An arginine stands out at the site we are looking at today. It sits on a loop close to a histidine, beside helices that offer leucine, valine and methionine side chains along with a few charges. Our target is an HTH hxlR-type domain-containing protein from Pseudomonadota, and our binder is a nanobody of 115 residues.

Here is the target: MKEPPYITPELHDAMRGVMVYVGGKIDSSKCPVRDVMDHIGDKWSSLLMVALGTRPHRFGELKRAVPDISQRMLTQTLRDLQADGLVSRHVFPTVPPSVEYRLTPMGESMMPPLMELMKWAAENHARIRQARLDFAESAAA

And here is the starting nanobody: QLQLVESGGGLVQAGGSMRLSCAASRNLTIILVGWHRQAPGKQRELVAKILLRYPYYADSVKGRFTISRDNTKNTVYLQMNSLKVEDTAVYYCAATVLSPWKTYWGQGTQVTVSS

Here is the predicted structure of the unmutated complex.
Amino acid sequence: MKEPPYITPELHDAMRGVMVYVGGKIDSSKCPVRDVMDHIGDKWSSLLMVALGTRPHRFGELKRAVPDISQRMLTQTLRDLQADGLVSRHVFPTVPPSVEYRLTPMGESMMPPLMELMKWAAENHARIRQARLDFAESAAA
Amino acid sequence: QLQLVESGGGLVQAGGSMRLSCAASRNLTIILVGWHRQAPGKQRELVAKILLRYPYYADSVKGRFTISRDNTKNTVYLQMNSLKVEDTAVYYCAATVLSPWKTYWGQGTQVTVSS
């Protein structure tokens, strides 16, 4: 059987030990994929990381880059990304003090896979919308 | 709405250098920005772009052109060195903004390379 192009020796090595067993069963609470996806799999985290991938941003700049996020949600999402070590908050000694958010080195390392997902989304959005219409038509019949 | 204004074009001798500028009217989060060119009777072609922070160059300009961005001035530059007659074209700036997800184009600036 021929492997798909996205299955590489490097991926095999990286995915070593992803499965965690407890008493002969998979313990999903210790799955690194699930743990990471629970935090960065939401739309706010992904959009904010993309914005920060372009340059450092101040809070107001992030609010404008993702205008449908509430201030409360923006604050919470930034706090969560900081707690995960993906984003850092920098205070500059200006008058008044200025604050910037930046990707950490770990946050930067996540950008390549995130950008591949965005590329796929951009390329397939029209096809997904058509599939939704087709499904709705089929379900109504 | 984003307005893009190109400047810096003109007439230059082959082998010379020129720098194009593309000024954005607002400080939006731009995920993709770059330069395209269109010679008379030809299709518009990509010259150089920046995706997030990562530059890409068409093979015909690699080593001669450099794209860069100054976020404090909302401006993107194209430094063109070792210019050839084949580089003669109208150069357009294009930017794709994160929100709204939309691509904006400038009006173009003429670059003419004489032998």

All the structures and binding effects I describe are computed predictions, with no laboratory measurement behind them. Numbering runs sequentially along each chain and follows no antibody scheme. Each variant is made from the best design so far, which I call the parent.

## Variant 1: position 29

We begin in the binder's first recognition loop, CDR1, where p.Thr29Ser is computed to be negative for binding relative to the parent. Serine keeps threonine's hydroxyl and gives up its methyl group. Neither the starting design nor this variant is placed reliably on the target, so we have no contacts to explain the loss.

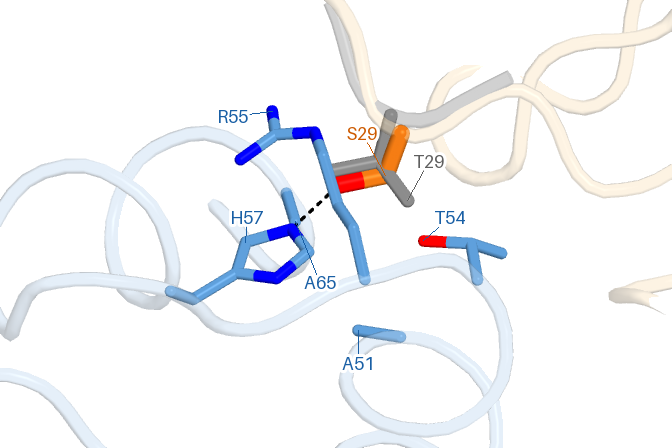
Here is p.Thr29Ser, with the old side chain in gray, the new one in orange, and target residues including Thr54, Arg55 and His57 in blue. Throughout, dashed lines are the polar contacts of just the one model drawn; the discussion ignores those that don't recur across predictions.

## Variant 2: position 52

In CDR2, the predicted outcome of p.Leu52Pro for engagement of the target is a loss. Proline removes a branched hydrophobic side chain and restricts the backbone. Either change could matter, but the docking is uncertain before and after.

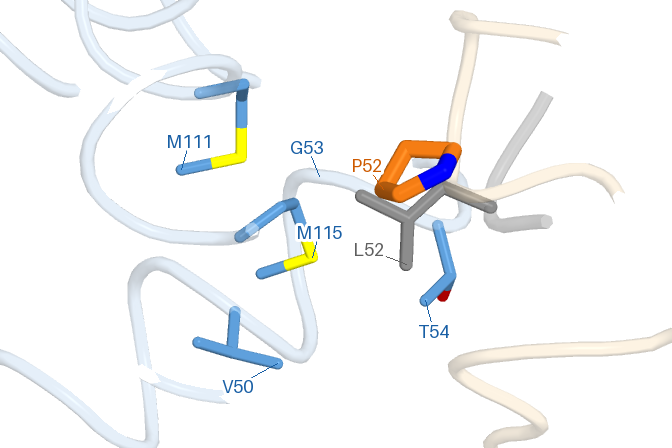
We see p.Leu52Pro with target residues Gly53, Thr54, Met111 and Met115.

## Variant 3: position 30

The p.Ile30Phe variant is modelled as a weaker binder than the parent. This CDR1 position stays hydrophobic but takes on a larger, flat ring. Without a dependable pose, I cannot tell you whether the ring troubles the interface or the loop itself.

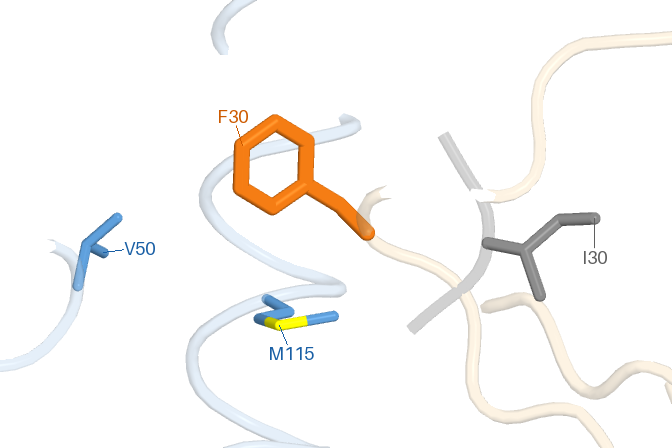
For p.Ile30Phe, the old binder is laid onto the new pose, beside target Val50 and Met115.

## Variant 4: positions 28, 29 and 30

Computed against the parent, p.Leu28Gln + p.Thr29Gln + p.Ile30Leu is negative for binding. This stretch of CDR1 gains polar amides and a differently branched hydrophobic residue. The binder still finds no settled position, and we cannot assign the loss to any one substitution.

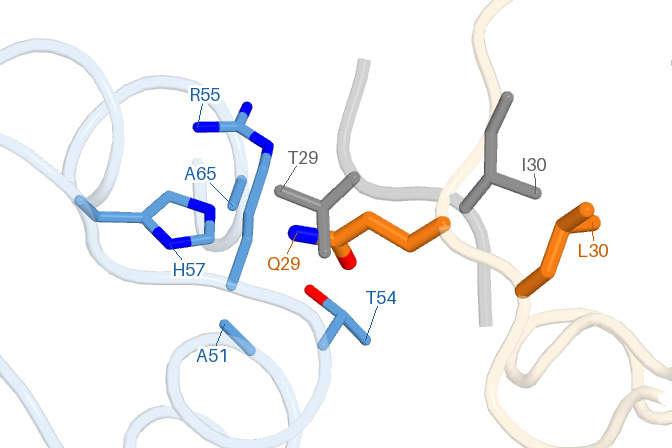
This view shows p.Thr29Gln + p.Ile30Leu with target Ala51, Thr54, Arg55, His57 and Ala65.

## Variant 5: position 98

Moving to CDR3, the expected result of p.Leu98Glu is a loss of engagement. A carboxylate is costly to bury, so perhaps this position needs to be nonpolar. That is only an inference, since neither complex is modelled with confidence.

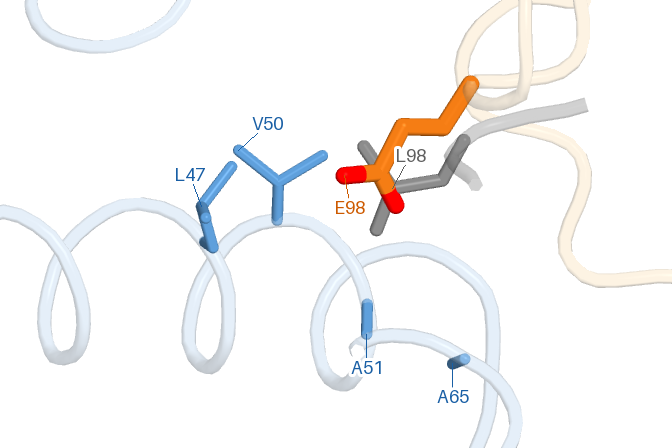
Target Leu47, Val50, Ala51 and Ala65 are drawn around p.Leu98Glu.

## Variant 6: position 28

On its own, p.Leu28Gln gives predicted binding about the same as the parent's. The new CDR1 glutamine makes no consistent contact with the target, which may be why a polar residue is tolerated here. The substitution is not carried forward.

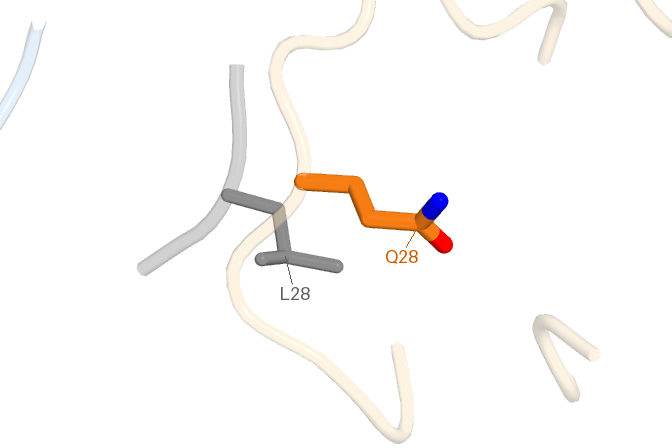
Here is p.Leu28Gln, with no target residue near enough to draw.

## Variant 7: position 29

Next is p.Thr29Glu, which computes as negative for binding against the parent. A short, neutral CDR1 side chain becomes longer and negatively charged. Neither design docks convincingly, so the contacts offer no explanation.

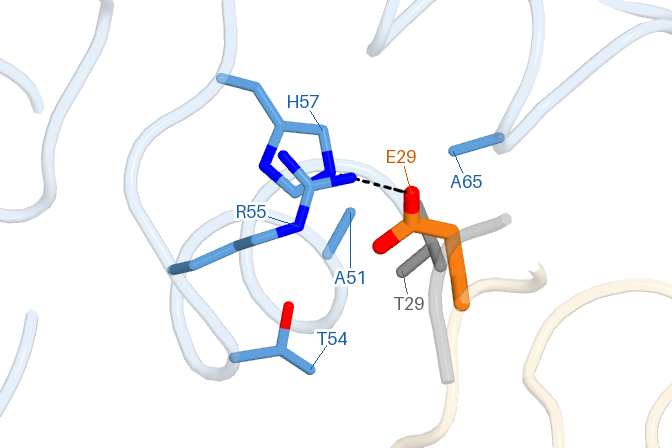
We see p.Thr29Glu with target residues including Thr54, Arg55 and His57.

## Variant 8: position 29

For p.Thr29Gly, the modelled outcome is a loss of engagement. Glycine removes the side chain and frees the backbone. A looser CDR1 could cost more to order on binding, though the poses are too uncertain to show that.

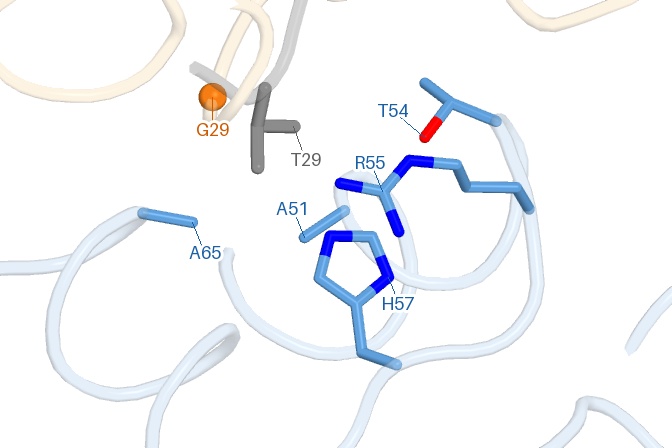
This is p.Thr29Gly, alongside target Ala51, Thr54, Arg55, His57 and Ala65.

## Variant 9: positions 30, 31 and 99

The p.Ile30Ser + p.Ile31Thr + p.Ser99Ile variant is predicted to bind more weakly than the parent. CDR1 trades isoleucines for small hydroxyl-bearing residues, while CDR3 makes the opposite trade. With both loops changed and no trustworthy pose, the cause stays open.

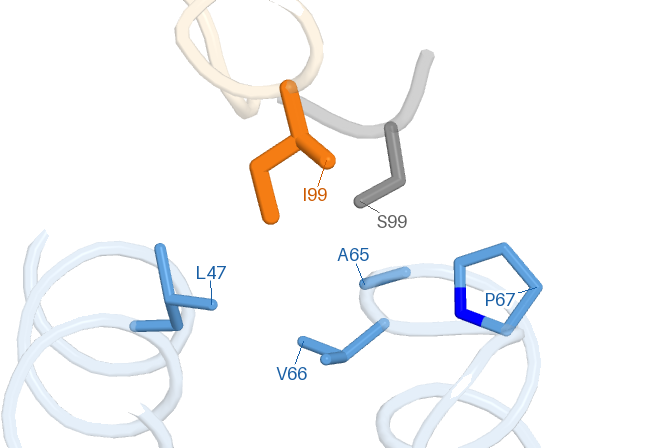
Of these substitutions, p.Ser99Ile is shown, with target Leu47, Ala65, Val66 and Pro67.

## Variant 10: position 52

Set against the parent, p.Leu52Glu is computed to be unfavorable for binding. It puts an acid in place of the hydrophobic CDR2 side chain. The binder's placement remains unresolved, so I cannot point to a lost contact.

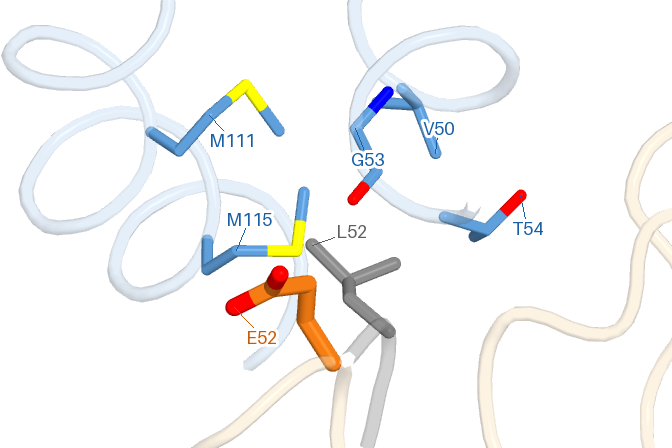
Target Val50, Gly53, Thr54, Met111 and Met115 accompany p.Leu52Glu.

## Variant 11: position 52

The predicted effect of p.Leu52Lys on engagement is a loss, again without a reliable pose. Proline, an acid and a base have now all fared worse at this CDR2 position, which suggests that leucine's hydrophobic bulk is useful. Our parent is still the starting design.

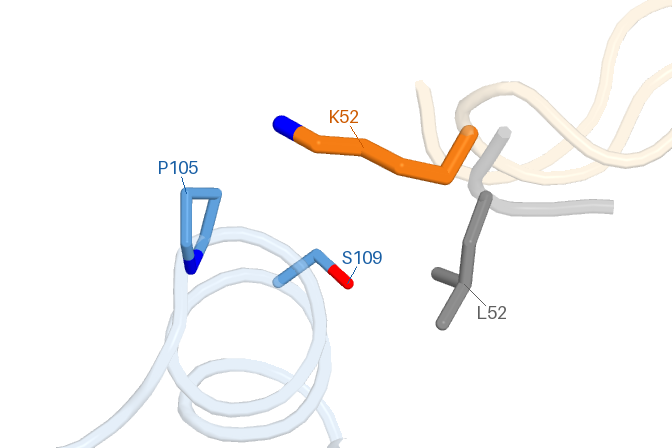
For p.Leu52Lys, the old binder is superimposed on the new pose, with target Pro105 and Ser109.

## Variant 12: position 32

The p.Leu32Glu variant is modelled as a stronger binder than the parent. The nanobody now takes a pose we can interpret, yet its new CDR1 glutamate holds no steady contact with the target. Direct contacts therefore do not explain the gain. This variant becomes the parent.

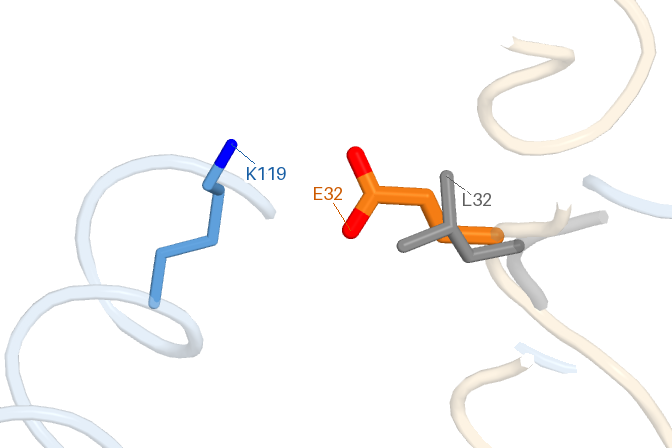
Here p.Leu32Glu appears with target Lys119.

## Variant 13: positions 28, 51 and 99

Computed against that new parent, p.Leu28Ser + p.Leu51Phe + p.Ser99Phe is negative for binding. In the parent, Leu28 in CDR1 has no regular partner, Leu51 in CDR2 grazes target Met115, and Ser99 in CDR3 hydrogen-bonds to the backbone of target Ala65. In the variant, the pose becomes uncertain again. Phenylalanine lacks serine's hydroxyl, and the added rings may be hard to fit, but no substitution is isolated. We keep the parent.

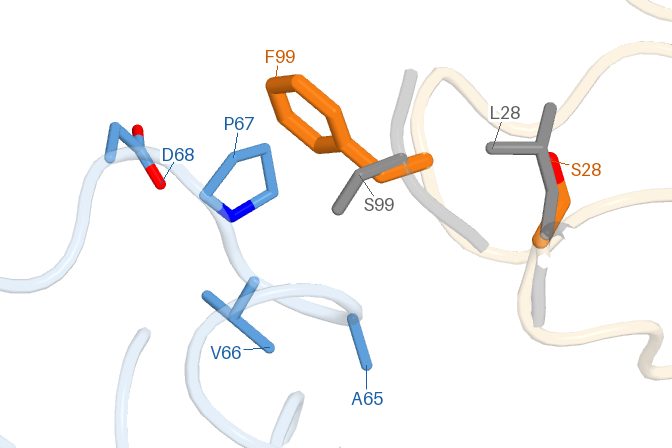
This view shows p.Leu28Ser + p.Ser99Phe with target Ala65, Val66, Pro67 and Asp68.

## Variant 14: position 99

The predicted outcome of p.Ser99Met for engagement is an improvement. This CDR3 residue gives up its hydrogen bond to the backbone of target Ala65 and instead rests against target Leu47 and Pro67. The likely reading is that flexible, nonpolar methionine gains more from packing than serine did from its bond. Isoleucine and phenylalanine appeared here only alongside other substitutions, so their losses do not settle whether other hydrophobic residues would serve. We carry Met99 forward with Glu32.

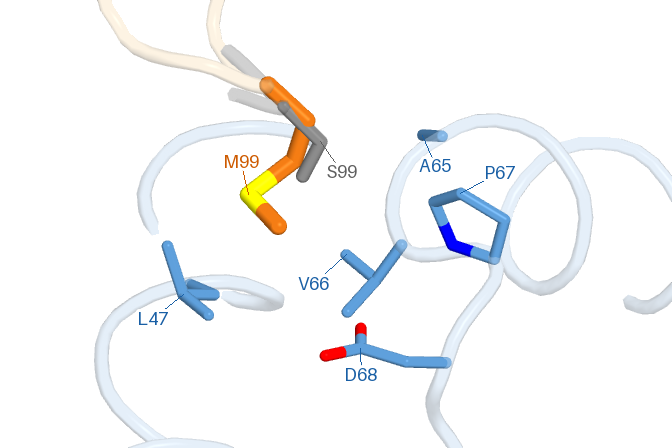
We see p.Ser99Met with target residues including Leu47, Ala65 and Pro67.

## Variant 15: positions 29, 51 and 53

The p.Thr29Glu + p.Leu51Val + p.Arg53Lys variant is expected to bind more strongly than the parent. In CDR1, Thr29 simply lay against target Ala51. Glu29 keeps that contact, packs against target His57 and Ala65, hydrogen-bonds to Thr54 and His57, and forms a salt bridge with Arg55, the arginine we opened on.

In CDR2, Val51 only brushes target Met115 and Lys119, as leucine did. Lys53 keeps the salt bridge to target Glu108 but loses arginine's hydrogen bond to the backbone of target Gly53. Meanwhile, binder Leu98 shifts from target Ala51 to Ala65.

It is tempting to credit the glutamate, but these substitutions arrive together, and p.Thr29Glu alone was a predicted loss in the starting design. Its value seems to depend on the rest of the binder. All three pass into the new parent.

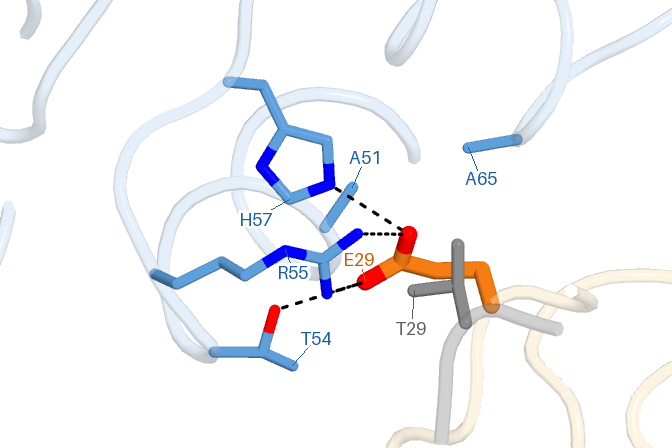
Here p.Thr29Glu is drawn among target Ala51, Thr54, Arg55, His57 and Ala65.

## Variant 16: position 29

Compared with this parent, p.Glu29Ala computes as negative for binding. Alanine touches only target Ala65. The hydrogen bonds, the salt bridge and the other packing at this position are gone, and binder Leu98 slips back from target Ala65 to Ala51. This single substitution supports a role for the glutamate in this background, and Glu29 stays.

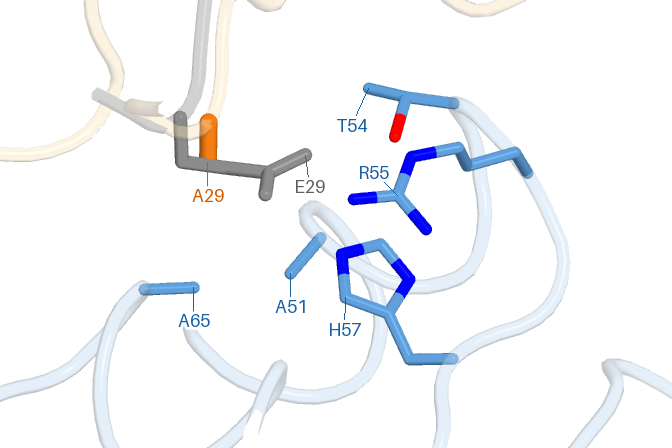
This is p.Glu29Ala, with target residues including Arg55, His57 and Ala65.

## Variant 17: position 29

The modelled outcome of p.Glu29Asp is a large loss of engagement. Aspartate keeps a hydrogen bond to target His57 and packing against Ala65, but loses the links to Thr54 and Arg55 and the packing against Ala51 and His57. Binder Leu98 again moves from target Ala65 to Ala51.

Why should the same charge fare worse than alanine? Aspartate is a methylene shorter than glutamate, so it may pay to shed water without reaching the partners that would repay it. The parent stands.

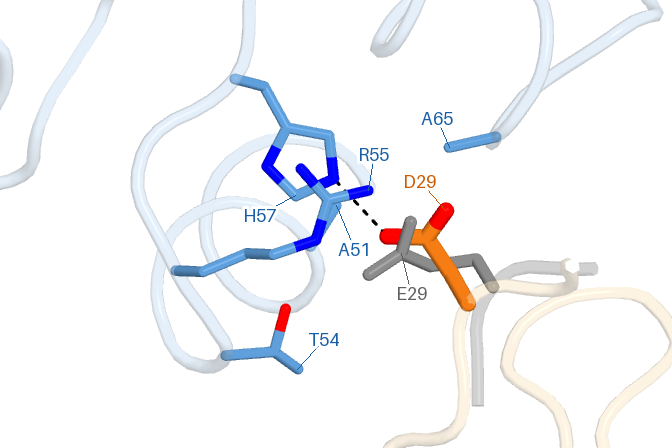
We see p.Glu29Asp with target Ala51, Thr54, Arg55, His57 and Ala65.

## What this target wants

The best design overall is variant 15, which differs from the start by p.Thr29Glu + p.Leu32Glu + p.Leu51Val + p.Arg53Lys + p.Ser99Met. Its predicted binding is far better than the starting design's, and its interface is modelled with moderate confidence.

Here is its sequence: QLQLVESGGGLVQAGGSMRLSCAASRNLEIIEVGWHRQAPGKQRELVAKIVLKYPYYADSVKGRFTISRDNTKNTVYLQMNSLKVEDTAVYYCAATVLMPWKTYWGQGTQVTVSS

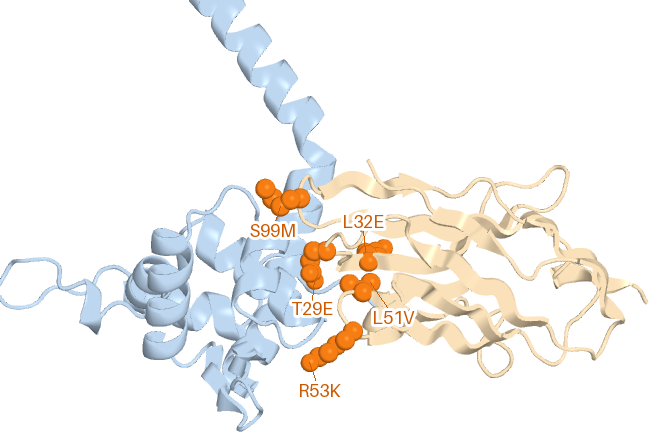
The whole final complex shows the target in pale blue and the binder in pale orange, with side chains that differ from the start as orange spheres.

The predictions favor a broad hydrophobic contact. Binder Leu52 lies against target Gly53, Thr54, Met111 and Met115, and binder Ile31 against target Val50 and Thr54. From CDR3, Leu98 covers target Leu47, Val50 and Ala65, Met99 meets target Leu47 and Pro67, and Trp101 spans target Val50, Met115, Met118, Lys119 and Ala122. The binder's framework adds Asn71 against target Arg55. Trp101 and Asn71 were never varied, and Ile31 never alone, so their roles rest on the modelled contacts.

Around that surface, the predictions favor complementary charges. Binder Glu29 pairs with target Arg55, and binder Lys53 with target Glu108. Binder Glu32 pairs with target Lys119 in the final model, although that bridge was not evident when the glutamate first came in. Binder Lys49 also sits near Lys119, a possible repulsion that remains untested.

They disfavor proline or a charge at binder position 52, an acid at 98, and shortening Glu29 once it has found its partners. For this target, then, the predictions favor nonpolar side chains at 31, 52, 98, 99 and 101, a base at 53, an acid at 32 and, with those in place, an acid at 29 long enough to reach the arginine.